# A nanobody against a DUF2187 family protein from Lysinibacillus fusiformis

Target sequence: MSSIIIVPAEVGQEIEWLNEIFNVKVKGIVLKQYENSVCVTILDYKEKHREMYNSDRTIVKHQRYNIIN

Starting nanobody: QVQLVESGGGLVQAGGSLRLSCAASESISSLDIVGWFRQAPGPEREFVATIVIANGRTYYRNSVKGRFTISRDNAKNTVYLQMNNMKPEDTAVYYCAAFRIDESRGYYVSIYWGQGTQVTVSS

Predicted starting complex, target first:
Amino acid sequence: MSSIIIVPAEVGQEIEWLNEIFNVKVKGIVLKQYENSVCVTILDYKEKHREMYNSDRTIVKHQRYNIIN
Amino acid sequence: QVQLVESGGGLVQAGGSLRLSCAASESISSLDIVGWFRQAPGPEREFVATIVIANGRTYYRNSVKGRFTISRDNAKNTVYLQMNNMKPEDTAVYYCAAFRIDESRGYYVSIYWGQGTQVTVSS
Repeated sequence: MSSIIIVPAEVGQEIEWLNEIFNVKVKGIVLKQYENSVCVTILDYKEKHREMYNSDRTIVKHQRYNIIN
Repeated sequence: QVQLVESGGGLVQAGGSLRLSCAASESISSLDIVGWFRQAPGPEREFVATIVIANGRTYYRNSVKGRFTISRDNAKNTVYLQMNNMKPEDTAVYYCAAFRIDESRGYYVSIYWGQGTQVTVSS
């Protein structure tokens, strides 16, 4: 039986995740790391992302994002 | 409100170097993260580099790693981007961005953007 090791993103890294309601990939900069998630600011590279969130930041579980480098 | 002013852009030959400056109207020690982003015609604005002000850690887009260096001078309230071995694909408007977390208001983040500085790399 194999296990998957999740490496949490660090503060300052860029991550990408799927907004499941709008089915759109969203990018952001990690502001704070928690045990099971990160707080990330939403980078609105396209103005349409602002319609998906009522705040400049959100929480994303470690299993639900990819680190972009 | 924090104001950011970029400078140092211009025209450079491929293989050349430029240094961008981002001067802040307040102490950069009051900011959590400062970074550089760029916008070329057509593609969306992309991450270039960030520095975490509290501990000095840096992160880079893979395509610039080893060529670009982000740094800071707290005494001058300035963050720099040293760009070496530049390539035509580095041509873009470069924006400085700063991120401040306001923990007293339940985790609000303030994002401040500069107006941008044009960098053009000729082949």

The site lay mostly on target strands, where the hydrophobic I29, L31 and L43 sat alongside T41. The starting binder met this patch with framework F37 and F47 and with F99, I101 and V109 of CDR3. CDR2 covered target E10 through Q13, while CDR3 also reached target D56 and R57. Numbering is sequential along each chain and follows no antibody scheme.

All structures and binding effects here are model predictions, and experiments might show something different. Each design made substitutions in the reference, meaning the best binder so far, and replaced it only by outperforming it.

## Around target G12 and L31

I101V, in CDR3, was predicted to be harmless. Valine kept the isoleucine's contact with target L31, and binder I33 gained one with target I29. A smaller branched side chain apparently sufficed, but offered no reason to adopt it.

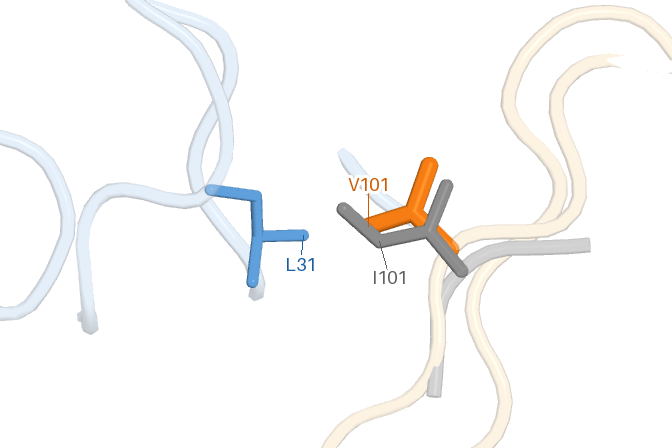
I101V beside target L31, with the old side chain gray, the new one orange and target residues blue. In every panel, a dashed line is a polar contact in that particular model; the description keeps to bonds found in a majority of the models.

With Y59L in CDR2, computed binding went down sharply. The tyrosine had hydrogen-bonded to target E10 and rested against E10, G12 and Q13. Leucine has neither the flat ring nor the hydroxyl, and the variant could not be placed reliably on the target.

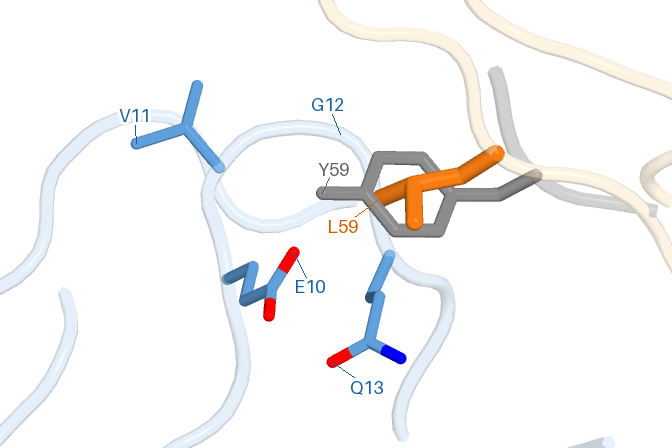
Y59L with target E10, V11, G12 and Q13.

I33L, in CDR1, underperformed in silico. Isoleucine had only grazed target V11, G12, I29 and V30, whereas leucine settled against G12. Elsewhere, binder F47 gained contact with target N69 and binder E103 formed a salt bridge with target K32, but binder N62 lost its hydrogen bond to the N69 backbone. The altered branching may have nudged the binder, though these mixed changes did not clearly explain the decline.

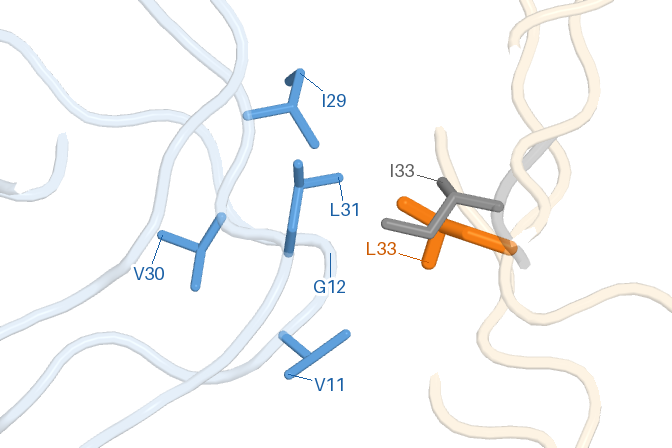
I33L among target V11, G12, I29, V30 and L31.

I33V+R57H+Y59F left predicted affinity about the same. V33 lay against target G12 and L31, and L31 exchanged its contact with binder I101 for one with F99. H57 gave up the arginine's salt bridge to target E10, and F59 lost the hydrogen bond to E10 while still covering E10, G12 and Q13. This suggested that the ring at 59 mattered more than the polar links, although gains elsewhere, including the bridge from binder E103 to target K32, may have compensated.

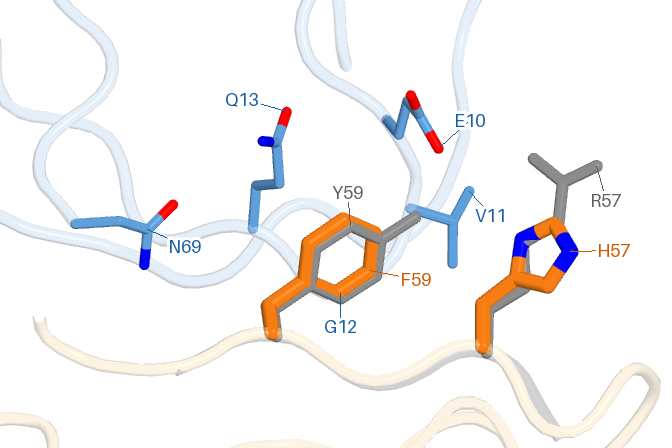
Y59F and R57H near target E10, V11, G12, Q13 and N69.

## The patch at target I29, T41 and L43

F99Q+I101F+I111Q was expected to be a much weaker binder, and no dependable complex emerged. In the reference, these CDR3 residues had faced the strands: F99 against target I29, T41 and L43, I101 against L31, and I111 lightly against T41. Polar glutamine over a hydrophobic patch was a plausible cause, as was crowding by F101, but their effects could not be separated.

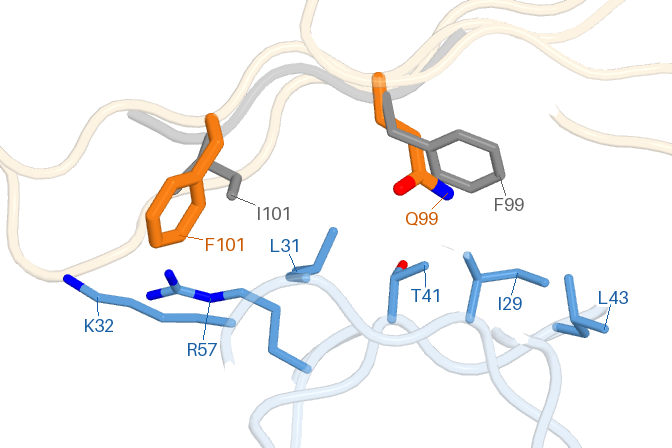
F99Q and I101F with target I29, L31, T41, L43 and nearby residues.

F99R alone was predicted to be very harmful, again leaving the binding orientation uncertain. It replaced the ring covering target I29, T41 and L43 with a flexible, charged side chain. Burying that charge on a largely nonpolar surface would probably be costly.

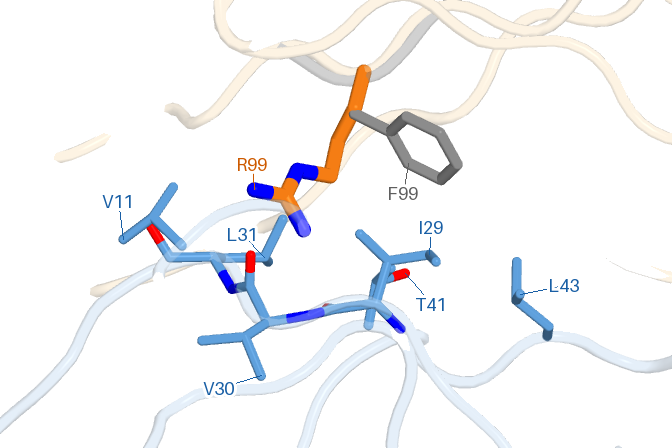
F99R laid onto the earlier design's pose, near target I29, L31, T41 and L43.

Predicted affinity was also far lower for T50I+F99L+Y108E, which had no reliable placement. Isoleucine could not reproduce the side-chain hydrogen bond available from CDR2's T50 to the target G12 backbone. Leucine offered the patch less surface than F99, and glutamate replaced a tyrosine that only brushed target R57. The first two seemed the likelier causes, but neither was tested alone.

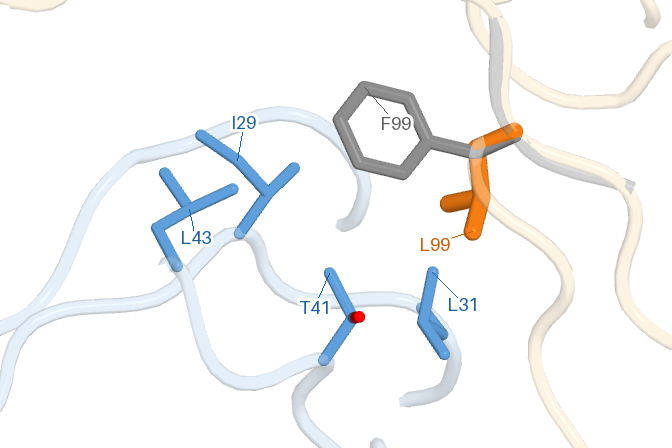
F99L laid onto the earlier design's pose, with target I29, L31, T41 and L43.

## The flanks at target R57 and E10 to Q13

Y108K made no appreciable difference to computed binding. Like the tyrosine, lysine made only glancing contact with target R57, which may explain why the added positive charge was tolerated.

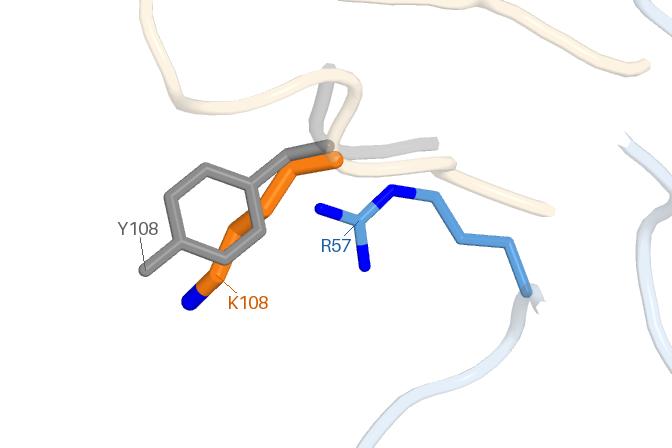
Y108K beside target R57.

T50E+I101L+G106S underperformed badly in silico and gave no trustworthy pose. T50 had hydrogen-bonded to the target G12 backbone, I101 had touched target L31, and the G106 backbone had bonded to target R57. A long, charged glutamate might fit poorly where threonine approached the backbone so closely, though the other substitutions could have contributed.

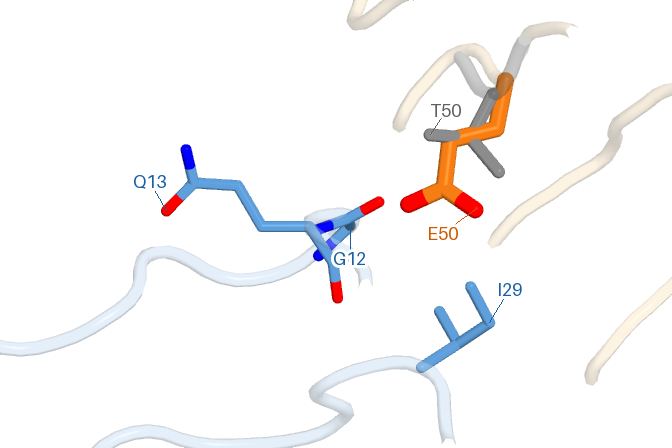
T50E laid onto the earlier design's pose, near target G12, Q13 and I29.

V52I+G106D+I111L was predicted to be neutral. In CDR2, I52 preserved the contact with target V11. D106 kept the backbone hydrogen bond to target R57, which evidently did not require glycine, and L111 grazed target L43 instead of T41.

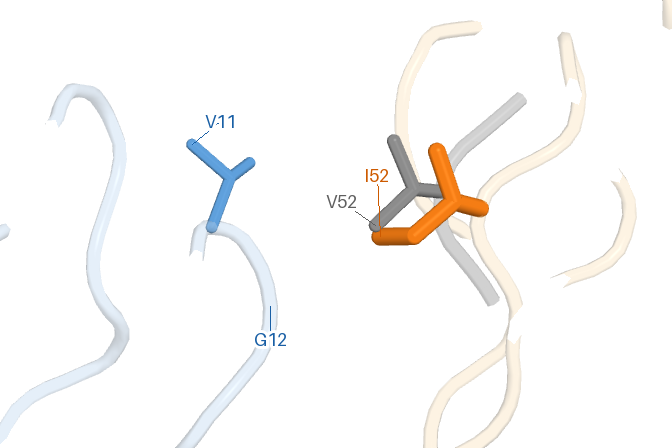
V52I next to target V11 and G12.

Y59M sent computed binding steeply down, with no convincing complex. Methionine is hydrophobic but flexible and, like leucine, probably could not replace a flat ring across target E10, G12 and Q13.

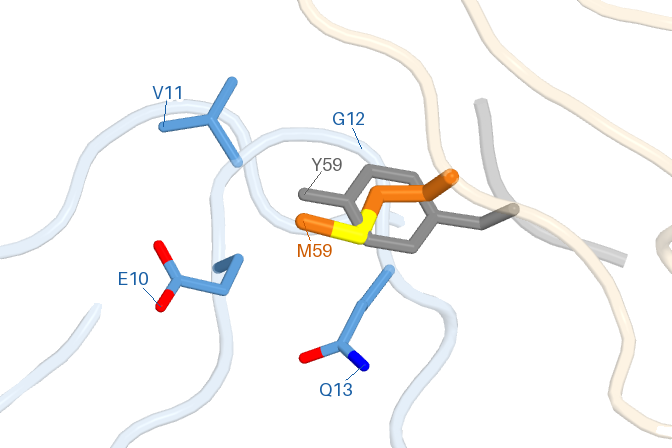
Y59M with target E10, V11, G12 and Q13.

For Y59N, predicted affinity was lower. Asparagine stayed against target G12 and Q13 but lost all hold on E10, and new contacts from binder I33 to target L31 and from E103 to K32 did not make up for it. Its small, planar amide may have partly imitated the ring, which would fit a milder loss than with leucine or methionine. The starting nanobody remained the reference.

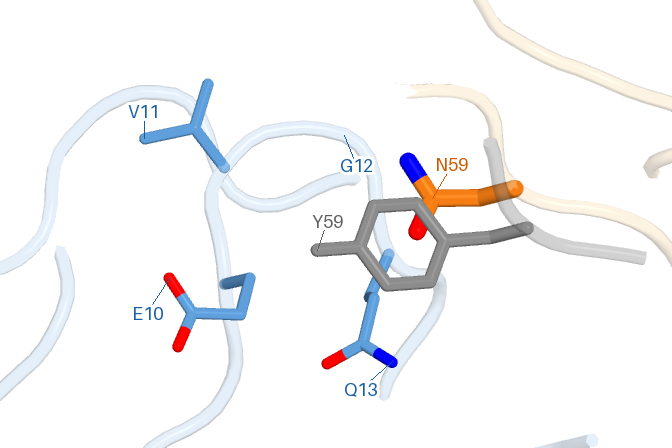
Y59N with target E10, V11, G12 and Q13.

## CDR3 along target T41, D56 and R57

G106P+Y107D+I111T outperformed the reference in silico. T111 hydrogen-bonded to target T41, which isoleucine had merely brushed. Positions 106 and 107 lost their backbone hydrogen bonds to target R57, leaving P106 lightly against R57 and D107 just reaching target S55. Binder I33 gained contacts with target G12 and L31, and E103 paired with target K32.

The loop appeared to have resettled, perhaps stiffened by proline, but no single substitution could be credited. All three were carried forward in the new reference.

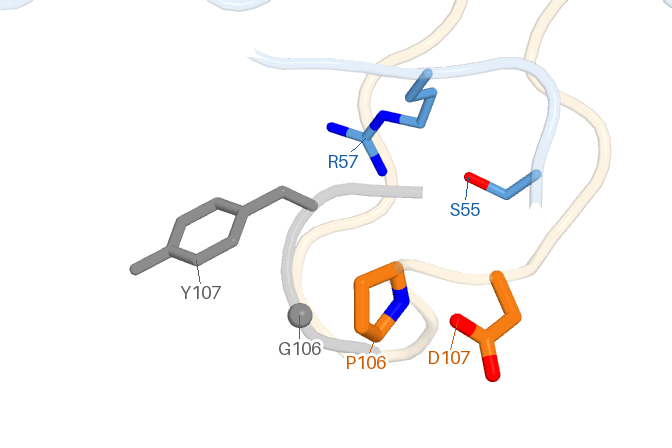
Y107D and G106P near target S55 and R57, with the old binder laid onto the new pose.

Computed binding went up with V109A, and this design became the reference. Valine had by then retained only slight contact with target D56, and alanine lightly touched D56 and R57. The contacts did not explain the gain, although a smaller side chain may have let the loop sit more comfortably.

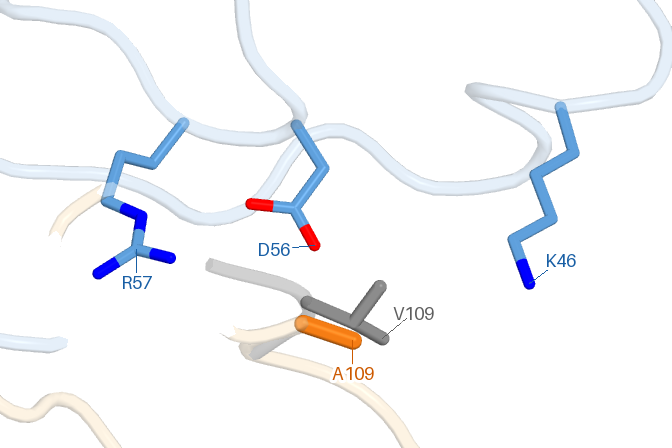
V109A near target K46, D56 and R57.

S110H was predicted to be harmful. In the reference, S110 hydrogen-bonded to target T41 and D56, with its backbone also bonding to D56. Histidine held no lasting contact with the target, suggesting that this spot suited a small hydroxyl side chain.

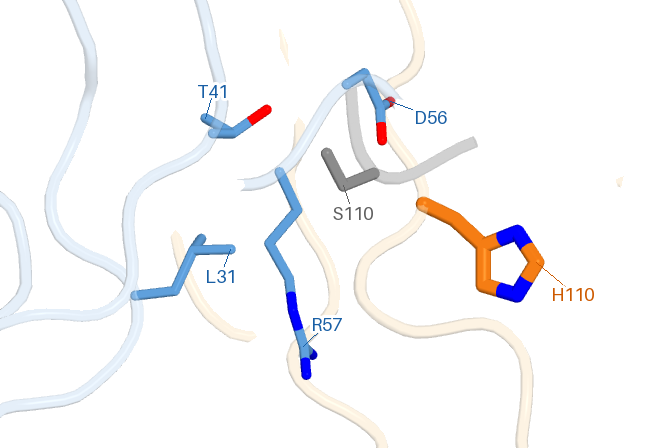
S110H with target L31, T41, D56 and R57.

Y108I+S110Y+T111V was expected to be a weaker binder. I108 lost the backbone hydrogen bond that Y108 now made to target R57, Y110 lost the serine's links to target T41 and D56, and V111 had no hydroxyl to offer T41. Binder A109 made closer contact with target R57, without offsetting these losses. Bulk at 110 was a likely contributor, given the histidine result.

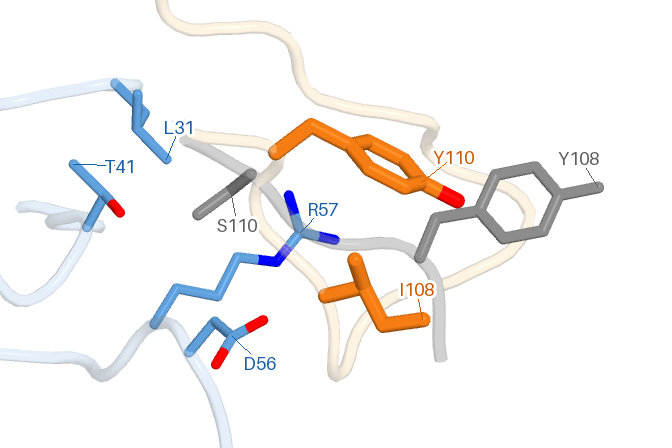
S110Y and Y108I near target L31, T41, D56 and R57.

## CDR2 and the rim of CDR3

Predicted affinity was much lower with V52A+Y59N+E103L. A52 kept only a trace of the valine's contact with target V11. N59 hydrogen-bonded to the V11 backbone and stayed on G12 and Q13, but let go of E10, while binder T50 gained packing against G12. L103 lost the salt bridge to target K32. Y59N had already been unfavorable in the starting nanobody, and the other losses probably added to it.

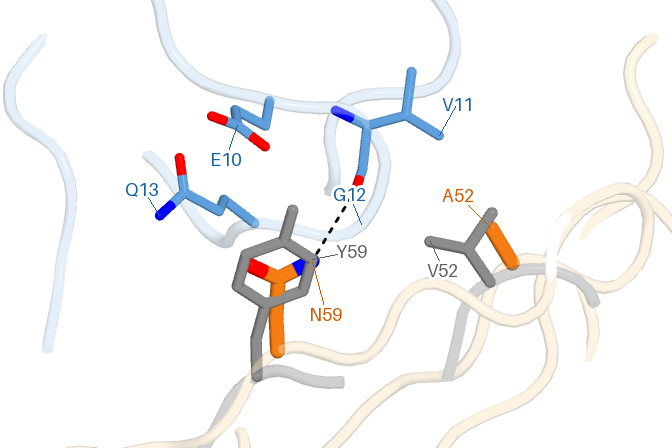
Y59N and V52A with target E10, V11, G12 and Q13.

S104V+Y108I+T111I performed about as well as the reference in silico and was not retained. Position 104 had no steady target contact before or after, and I108 kept the backbone hydrogen bond to target R57. I111 lost the hydrogen bond to target T41, and binder E44 lost its salt bridge to target K27 and lay near the like-charged target D44. New contacts from binder F99 to target L31 and from the D102 backbone to target R57 may have balanced this. Neither Y108 nor T111 therefore seemed essential, pointing further to S110Y in the earlier combination.

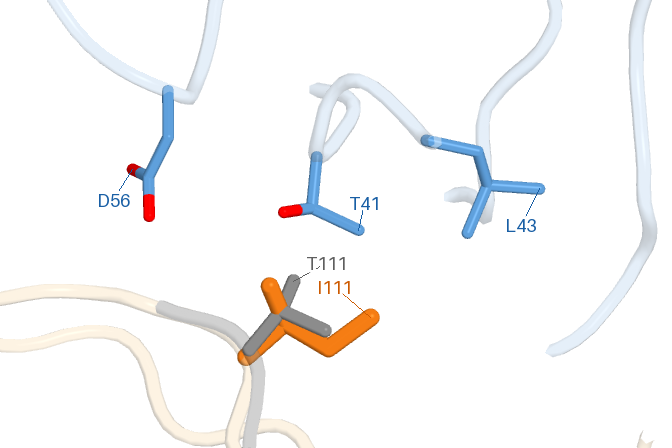
T111I beside target T41, L43 and D56.

## The whole interface

The best design was the starting nanobody with G106P+Y107D+V109A+I111T. It was expected to be a much stronger binder than the start, and its interface was modelled with confidence.

Final nanobody: QVQLVESGGGLVQAGGSLRLSCAASESISSLDIVGWFRQAPGPEREFVATIVIANGRTYYRNSVKGRFTISRDNAKNTVYLQMNNMKPEDTAVYYCAAFRIDESRPDYASTYWGQGTQVTVSS

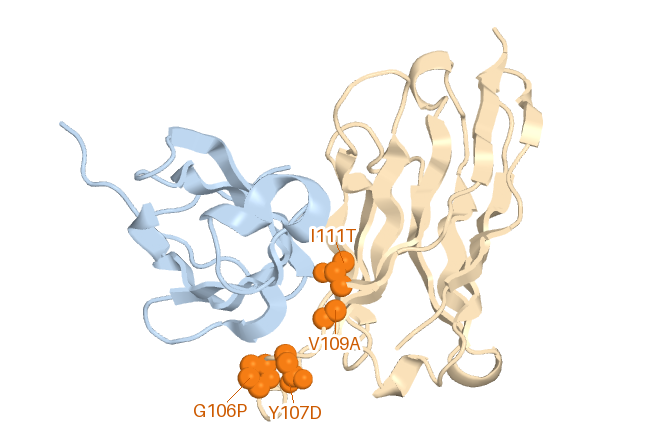
The final complex, with the target pale blue, the binder pale orange and side chains that differ from the start as orange spheres.

The predictions favored aromatic residues at two binder positions: phenylalanine at 99 over target I29, T41 and L43, supported by framework F37 and F47, and tyrosine or possibly phenylalanine at 59 across target E10 to Q13. Branched hydrophobic residues suited 52 and 101, facing target V11 and L31. T50 at the target G12 backbone seemed worth keeping, although it was never changed alone.

Along target T41, D56 and R57, the predictions favored alanine at 109 and serine at 110, in a loop carrying P106, D107 and T111. Position 108 bonded through its backbone and, like 104 and 111, allowed some variation. They argued against charge at 99, nonaromatic residues at 59, leucine at 33 and bulky side chains at 110.